Nanobody substitutions against the repressor GlcR

The target is GlcR, a helix-turn-helix transcriptional repressor from Eubacteriales. The site spans helices, strands and loops, mixing hydrophobic and charged side chains.

Target sequence: MRSGERQAQILESMKRTDSISVNDLLKMLPASPATIRRDITALERAGKIRKARGKIFLEDISRAPAYELRDAMHDDEKKRIGKAAAALVKEGDSIIIDAGTTALALAENLRDRQHLSVITNSIPVAYVFNATAVNVFLCGGMLEDMALVDDDAVQFFASHQVDKAFVGASGVRGSVGLTVVSPFQFAVKKQMIASAREVYALLDESKFHIMGVNLFADFNELTGIITSRSIASEQLLARLEQENIEVIYSE

Starting nanobody: DVQLVESGGGLVQAGGSLRLSCAASGFTISDYKMYWGRQAPGKGREWVSGIHWSGFFKAYASSVKGRFTISRDNAKNTLYLQMNNLKPEDTALYYCVKLAHPPGSPYDGDDAPVYWGQGTQVTVSS

The two are predicted to dock like this:
Amino acid sequence: MRSGERQAQILESMKRTDSISVNDLLKMLPASPATIRRDITALERAGKIRKARGKIFLEDISRAPAYELRDAMHDDEKKRIGKAAAALVKEGDSIIIDAGTTALALAENLRDRQHLSVITNSIPVAYVFNATAVNVFLCGGMLEDMALVDDDAVQFFASHQVDKAFVGASGVRGSVGLTVVSPFQFAVKKQMIASAREVYALLDESKFHIMGVNLFADFNELTGIITSRSIASEQLLARLEQENIEVIYSE
Amino acid sequence: DVQLVESGGGLVQAGGSLRLSCAASGFTISDYKMYWGRQAPGKGREWVSGIHWSGFFKAYASSVKGRFTISRDNAKNTLYLQMNNLKPEDTALYYCVKLAHPPGSPYDGDDAPVYWGQGTQVTVSS
């Protein structure tokens, strides 16, 4: 069986459940394990599947970025938000940095700081500061999607009071507040907000068009919002002004 | 094609118990984060309890902790919510939720779409 025909067979087998274990593929196909692993690698490089936890999954091209897009980490909007957020960080600050690609962009703009303490639940954020002068505290907990969650993570944040927190969100609920999709991140995000004197939300333009599901913060719990574009909702803008919440537009 | 079908709701007196079921098809529930949400009359949707794909980590909203237990049966591809010591405040439409992204999704999973069922009504009389 030719490689192209075998790869098409792999993809066809996934249409009903969008995932299959590598071990099951090895049992189903008339090819060596090495051959099947090469096929999986080729499909992954083509952005058609993603490999995790001994299984392969169909790539949701409309939502999940391809490996190359995520590896590059240079969405211009997120870079601009990260740079604007970094300008708020003063020498000597202690800060919380949330998980997510926008929070990672903030971390990348802070690598050269000399007197900065960072508390995070994000593996990528912690890694950015490897071999730098920044003092990093990575919480314990269960690893989920490159972020540490569970009660151990929540307790770690609860035991500290920091100067600033920079948090992400799944979206907004009208003029009410910030939402998160995952209940496992809910408690950690709430605690990050409770543990900081000043709280800034890092919101790219898309977040204002997503109503979201699980409200974790009212807008009145925020000091400011950092975003790359003007907020189109007049109702939201009026609420933010009424509550004295600063809107910081990145360049 | 993803389907989530909730059942097990009904009318119950305060202090009673119900067990909700969510039969899933079109995906394997142990590959995804799953949770129960609810919507009370005149209120927004809120999460109730979640279960991680590992099965090891379970989360509960503070209003239900100690009274509700989430579980699943992977062989039946079914999610459960055992609700004990029910209160009138628990009256709501209960629905199960599947996150769209599989494990290892992008870091900004905050913008991932969700799928939810039609729900099952729970009414707790005082």

All structures are computed, and each effect comes from comparing modelled interfaces, with nothing measured. Numbering is sequential along each chain, without an antibody scheme. Substitutions are always in the binder, and each variant is compared with the reference, the best design so far.

1. What is the verdict on Y35->P/S105->I/V114->P: help, hindrance or neither? Prediction: a major hindrance, so the starting design remains the reference. Binder Y35 in CDR1 originally rests against target P183, while S105 and V114 in CDR3 only graze the target. The variant has no reliable pose. Proline removes a backbone hydrogen-bond donor and may disturb the fold, but no single substitution can be blamed.

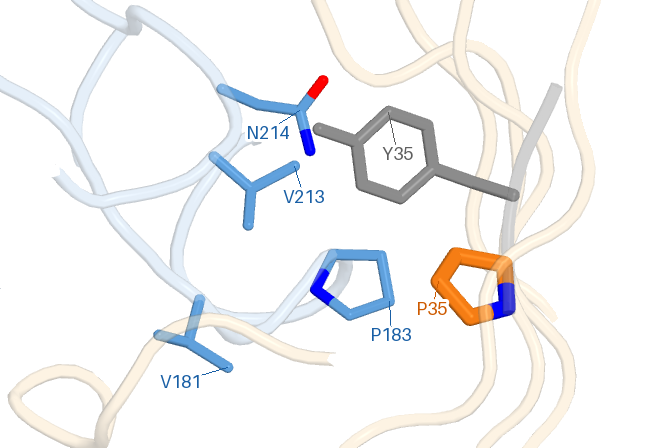
Y35->P near target V181, P183 and N214, with the old side chain gray, the new one orange and target residues blue. The close-ups each come from a single predicted structure, whose polar contacts are dashed; a bond that most other predictions lack is treated as absent in the text.

2. Does G104->S improve recognition of the target? Prediction: no, recognition is about the same, and glycine stays. This CDR3 glycine's backbone hydrogen-bonds to target D145, whereas serine only brushes target R50, E59 and Y67. Binder P103 also leaves target R53. Both lost contacts appear dispensable.

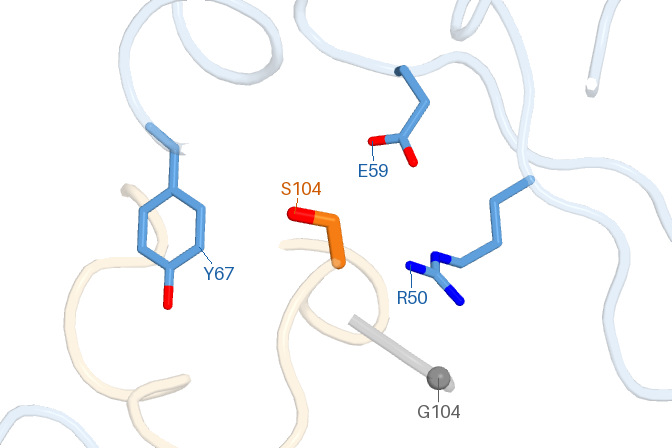
G104->S with target R50, E59 and Y67, the old binder overlaid on the new pose.

3. Would you expect K33->T to destabilise the complex? Prediction: no, it is likely stabilised, and this variant becomes the reference. The CDR1 lysine forms salt bridges with target E144 and D145 and lies against target F184; threonine keeps only the F184 contact. Elsewhere, binder D31 pairs with target R53, and binder D108 settles against target G100 as binder Y107 leaves target T101 and P124. A compact side chain may fit beside F184 well enough to outweigh the lost charge pairs.

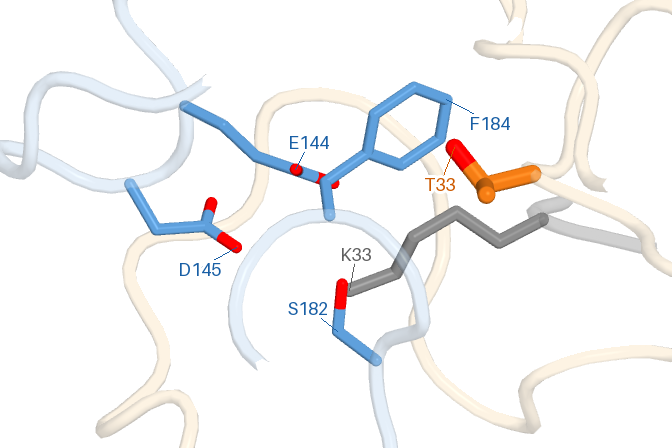
K33->T with target E144, D145 and F184.

4. Should I expect H52->F/P113->R/V114->I to boost binding? Prediction: yes, a boost is likely, and all three enter the reference. In CDR2, F52 keeps histidine's packing on target M142 and F184 and adds E144. In CDR3, I114 packs against target V181 and V213, which valine only skimmed, while position 113 stays peripheral. The pose shifts, and binder D31 loses its polar contacts. Fuller hydrophobic packing plausibly explains the gain, though the credit cannot be divided.

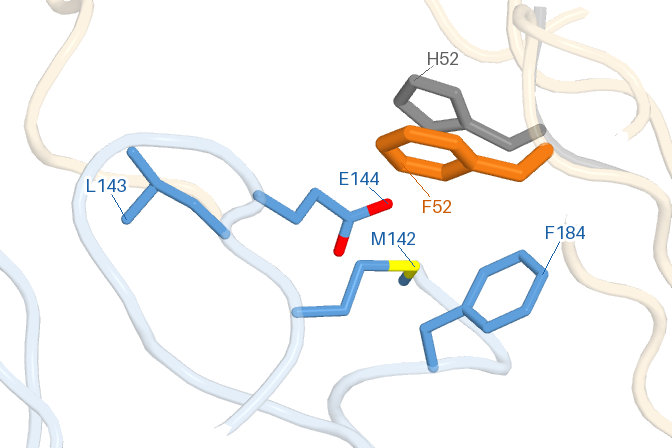
H52->F with target M142, E144 and F184.

5. Is H101->R/P103->A/S105->H/G109->P a help, a hindrance or neither? Prediction: a help, and these CDR3 substitutions join the reference. P109 packs on target D145 and Q185, which glycine hardly reached, and A103 finds target Y67 where proline had no stable partner. H105 makes no lasting contact, and R101 trades packing on target D145 for an unfavorable-looking approach to target R50. In the shifted pose, binder D31 bonds to target S19, R53 and K55. The new packing, perhaps with a stiffer loop, may outweigh the repulsion.

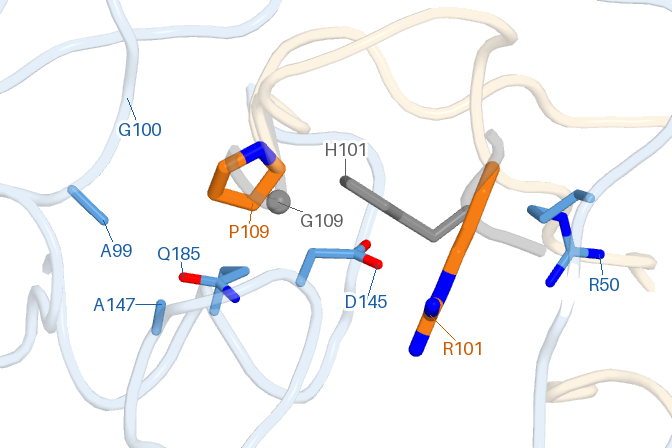
G109->P/H101->R with target R50, D145 and Q185.

6. Does F27->S/I51->V/F52->N/A103->R confer improved recognition? Prediction: no, it is essentially unaffected, and the reference stands. Positions 27 and 51 contribute little contact either way. N52 holds target F184 but releases M142 and E144, and R103 leaves target Y67. As the pose moves, binder D31 loses its polar bonds, but binder T33 hydrogen-bonds to target E144 and binder A112 meets target S170 and I210. Gains and losses may cancel.

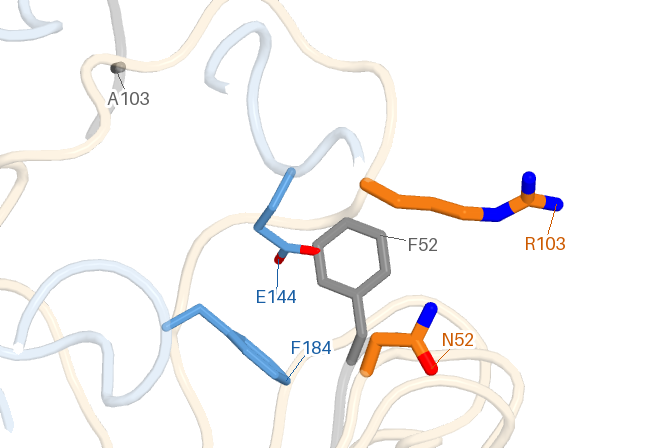
F52->N/A103->R with target E144 and F184, the old binder overlaid on the new pose.

7. Would T33->K/F57->G/I114->V destabilise the complex? Prediction: yes, severely, so none is kept. K33 regains a salt bridge to target E144 but no longer packs on F184. Glycine at binder position 57, in CDR2, abandons target M142 and F184, and V114 loses target V213. The pose shifts, and binder F52 also leaves M142. A salt bridge seems a poor exchange for this much hydrophobic contact.

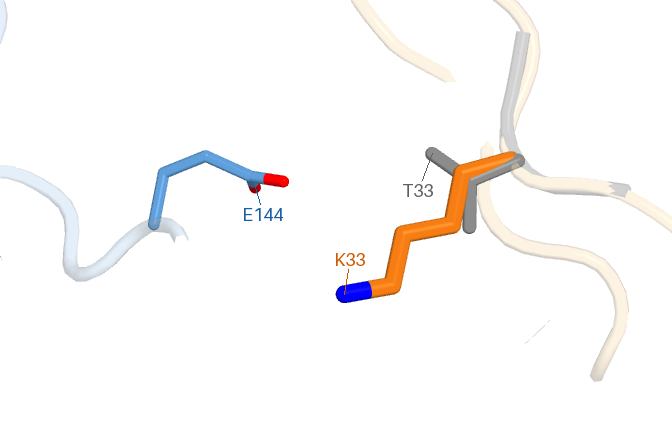
T33->K with target E144, the old binder overlaid on the new pose.

8. Should I expect a boost from F52->P/Y107->D/A112->S? Prediction: no, expect a steep decline; the reference is unchanged. P52 still meets target M142 and F184 but loses E144. In CDR3, Y107 lies against target R50, whereas aspartate only skirts nearby residues, including the acidic target D145. Position 112 grazes target V181 either way. The pose shifts, and binder D31 loses its polar bonds. Losing the tyrosine ring or constraining CDR2 could each contribute.

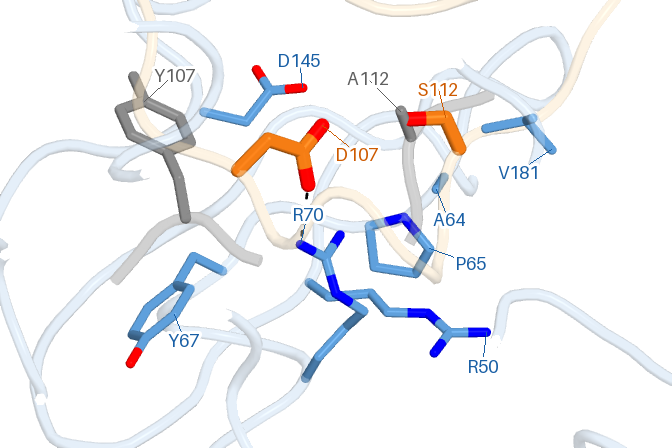
Y107->D/A112->S with target R50, Y67, D145 and V181.

9. How would you judge Y35->S/I51->S/R101->K/D108->L for binding? Prediction: a serious hindrance, and it is set aside. In the reference, binder Y35 packs on target P183 and hydrogen-bonds to target N214 and the V181 backbone, while D108 in CDR3 hydrogen-bonds to target T101. Binder I51 makes little contact, and R101 sits near target R50. No dependable pose emerges. Serine is probably too short to replace tyrosine, and leucine's side chain cannot hydrogen-bond, but neither effect is isolated here.

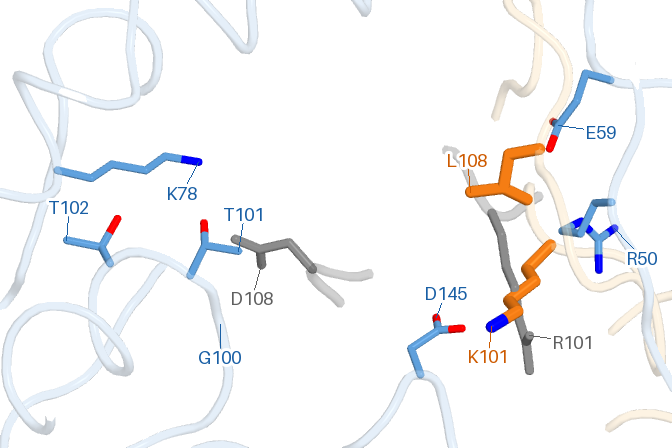
D108->L/R101->K with target R50, G100 and T101, the variant overlaid on the earlier pose.

10. Does D108->T improve recognition? Prediction: no, recognition worsens sharply, and aspartate stays. Binder D108 nestles against target G100 and T101, hydrogen-bonding to both the backbone and side chain of T101. Threonine holds no steady contact, the pose shifts, and binder D31 loses contacts with target S19, R53 and F57. This lone substitution suggests that the carboxylate anchors CDR3 in a way a hydroxyl cannot.

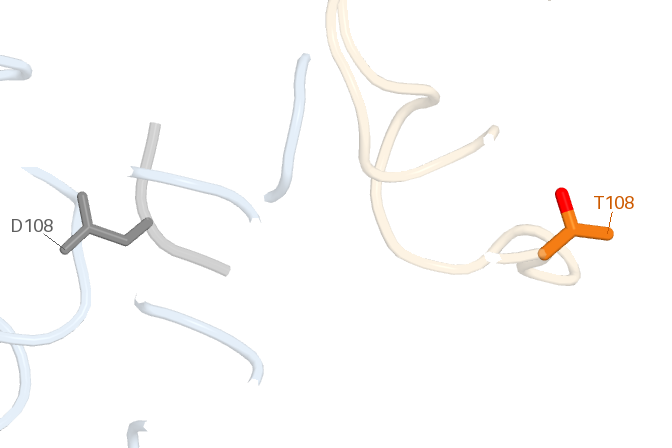
D108->T, the old binder overlaid on the new pose, with no target residue close enough to draw.

11. Would you expect T28->Y/G50->S/D111->E to destabilise the complex? Prediction: yes, greatly, and the reference is retained. In CDR1, Y28 packs on target T17, where threonine only brushed D18. In CDR2, S50 presses on target P183 and F184, which glycine left largely alone. In CDR3, E111 keeps the salt bridge to target K207 and adds K78, but approaches the acidic target D204. Binder Y35 loses its bond to target N214, and binder I114 leaves target V213. Crowding or repulsion may outweigh the added contacts.

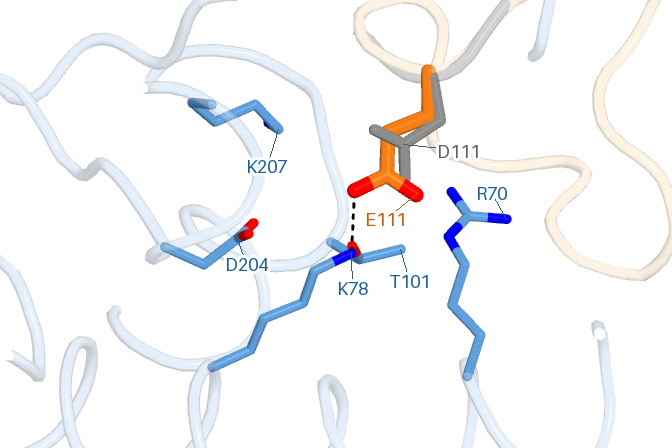
D111->E with target K78, D204 and K207.

12. Should W53->Y/R101->N/R113->I boost binding? Prediction: no, expect a decline, so these are dropped. N101 swaps its proximity to target R50 for a hydrogen bond to target D145, and I113 packs on target R63 without arginine's like charge. However, Y53 in CDR2 loses tryptophan's contact with target R53, and the shifted pose takes binder Y107 off target R50. Aromatic packing on these arginines may matter more than relieving repulsion.

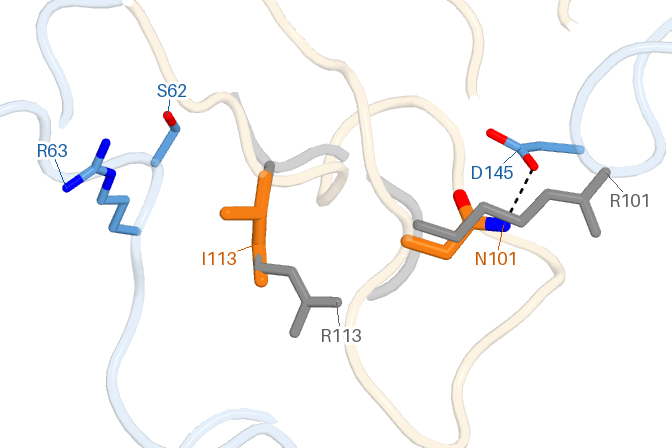
R113->I/R101->N with target R63 and D145, the old binder overlaid on the new pose.

13. What is your verdict on G50->P/I51->Y/A112->V? Prediction: a hindrance, and the reference holds. P50 packs on target P183 and F184, Y51 finds no stable partner, and V112 closes on target V181. The pose shifts, parting binder A59 from target F184 and framework R45 from target R173. As in variant 11, filling the space beside binder position 50 may displace neighboring contacts.

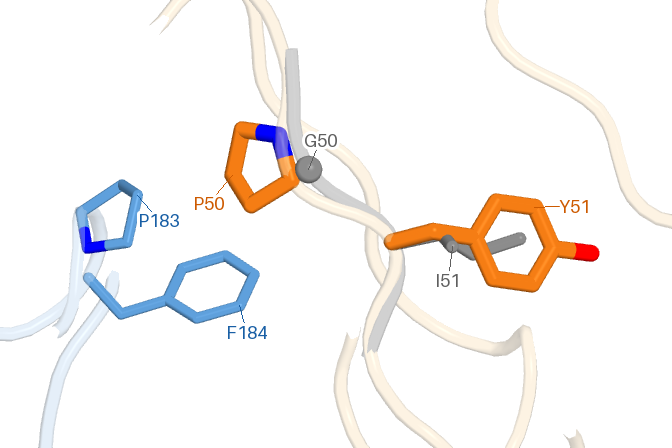
G50->P/I51->Y with target P183 and F184, the old binder overlaid on the new pose.

14. Does T28->V/L99->T/D111->G/R113->V confer improved recognition? Prediction: no, recognition is far worse, and none is adopted. In CDR3, T99 keeps leucine's contact with target V181 but loses S182, G111 forfeits the salt bridge to target K207, and V113 moves from target R63 to I61. V28 has no steady partner. The pose shifts, and binder D31 loses its polar bonds. Weaker CDR3 anchoring is a plausible cause.

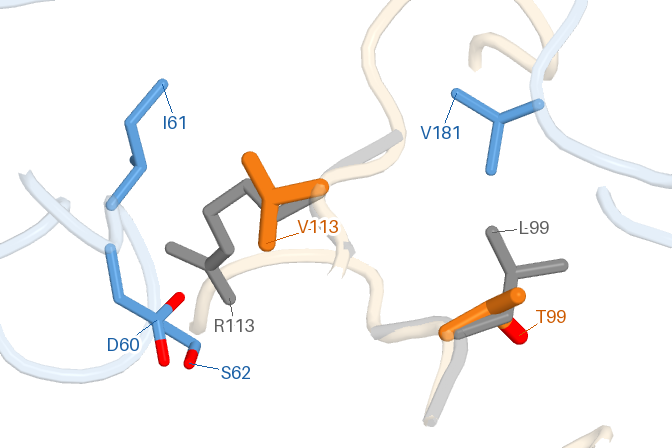
R113->V/L99->T with target I61 and V181, the old binder overlaid on the new pose.

The best design is variant 5, carrying K33->T/H52->F/H101->R/P103->A/S105->H/G109->P/P113->R/V114->I. It is predicted to bind far better than the start, with moderate confidence in its interface.

Final nanobody: DVQLVESGGGLVQAGGSLRLSCAASGFTISDYTMYWGRQAPGKGREWVSGIFWSGFFKAYASSVKGRFTISRDNAKNTLYLQMNNLKPEDTALYYCVKLARPAGHPYDPDDARIYWGQGTQVTVSS

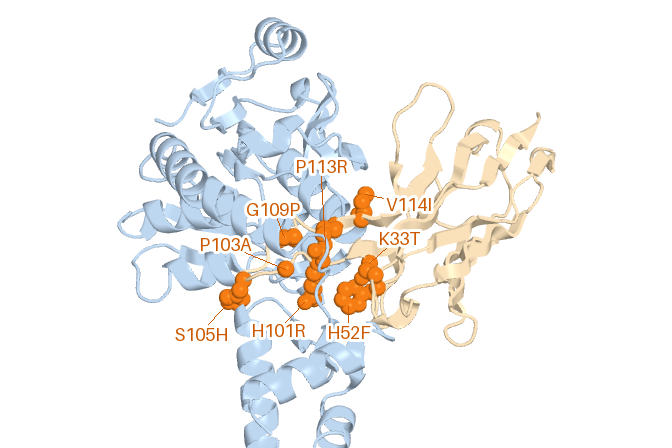
The final complex, target pale blue and binder pale orange, with side chains that differ from the start as orange spheres.

What does GlcR want from a binder? The predictions favor hydrophobic cover over target M142, V181, P183, F184, F186 and V213. Binder Y35, W47, F52, F57, L99 and I114 provide it, although asparagine at 52 is tolerated alongside other changes. Around this core, the models favor acidic CDR3 side chains: D108 at target T101, D111 at target K207, and the untested D110 at target K189. Binder W53 and Y107 add aromatic contact with target arginines.

The clearest single-substitution evidence supports threonine over lysine at binder position 33 and keeping aspartate at 108. Combined variants argue more tentatively against replacing binder Y35, enlarging G50 or stripping the ring from binder F57. An extra salt bridge or contact is not by itself a sign of better predicted binding.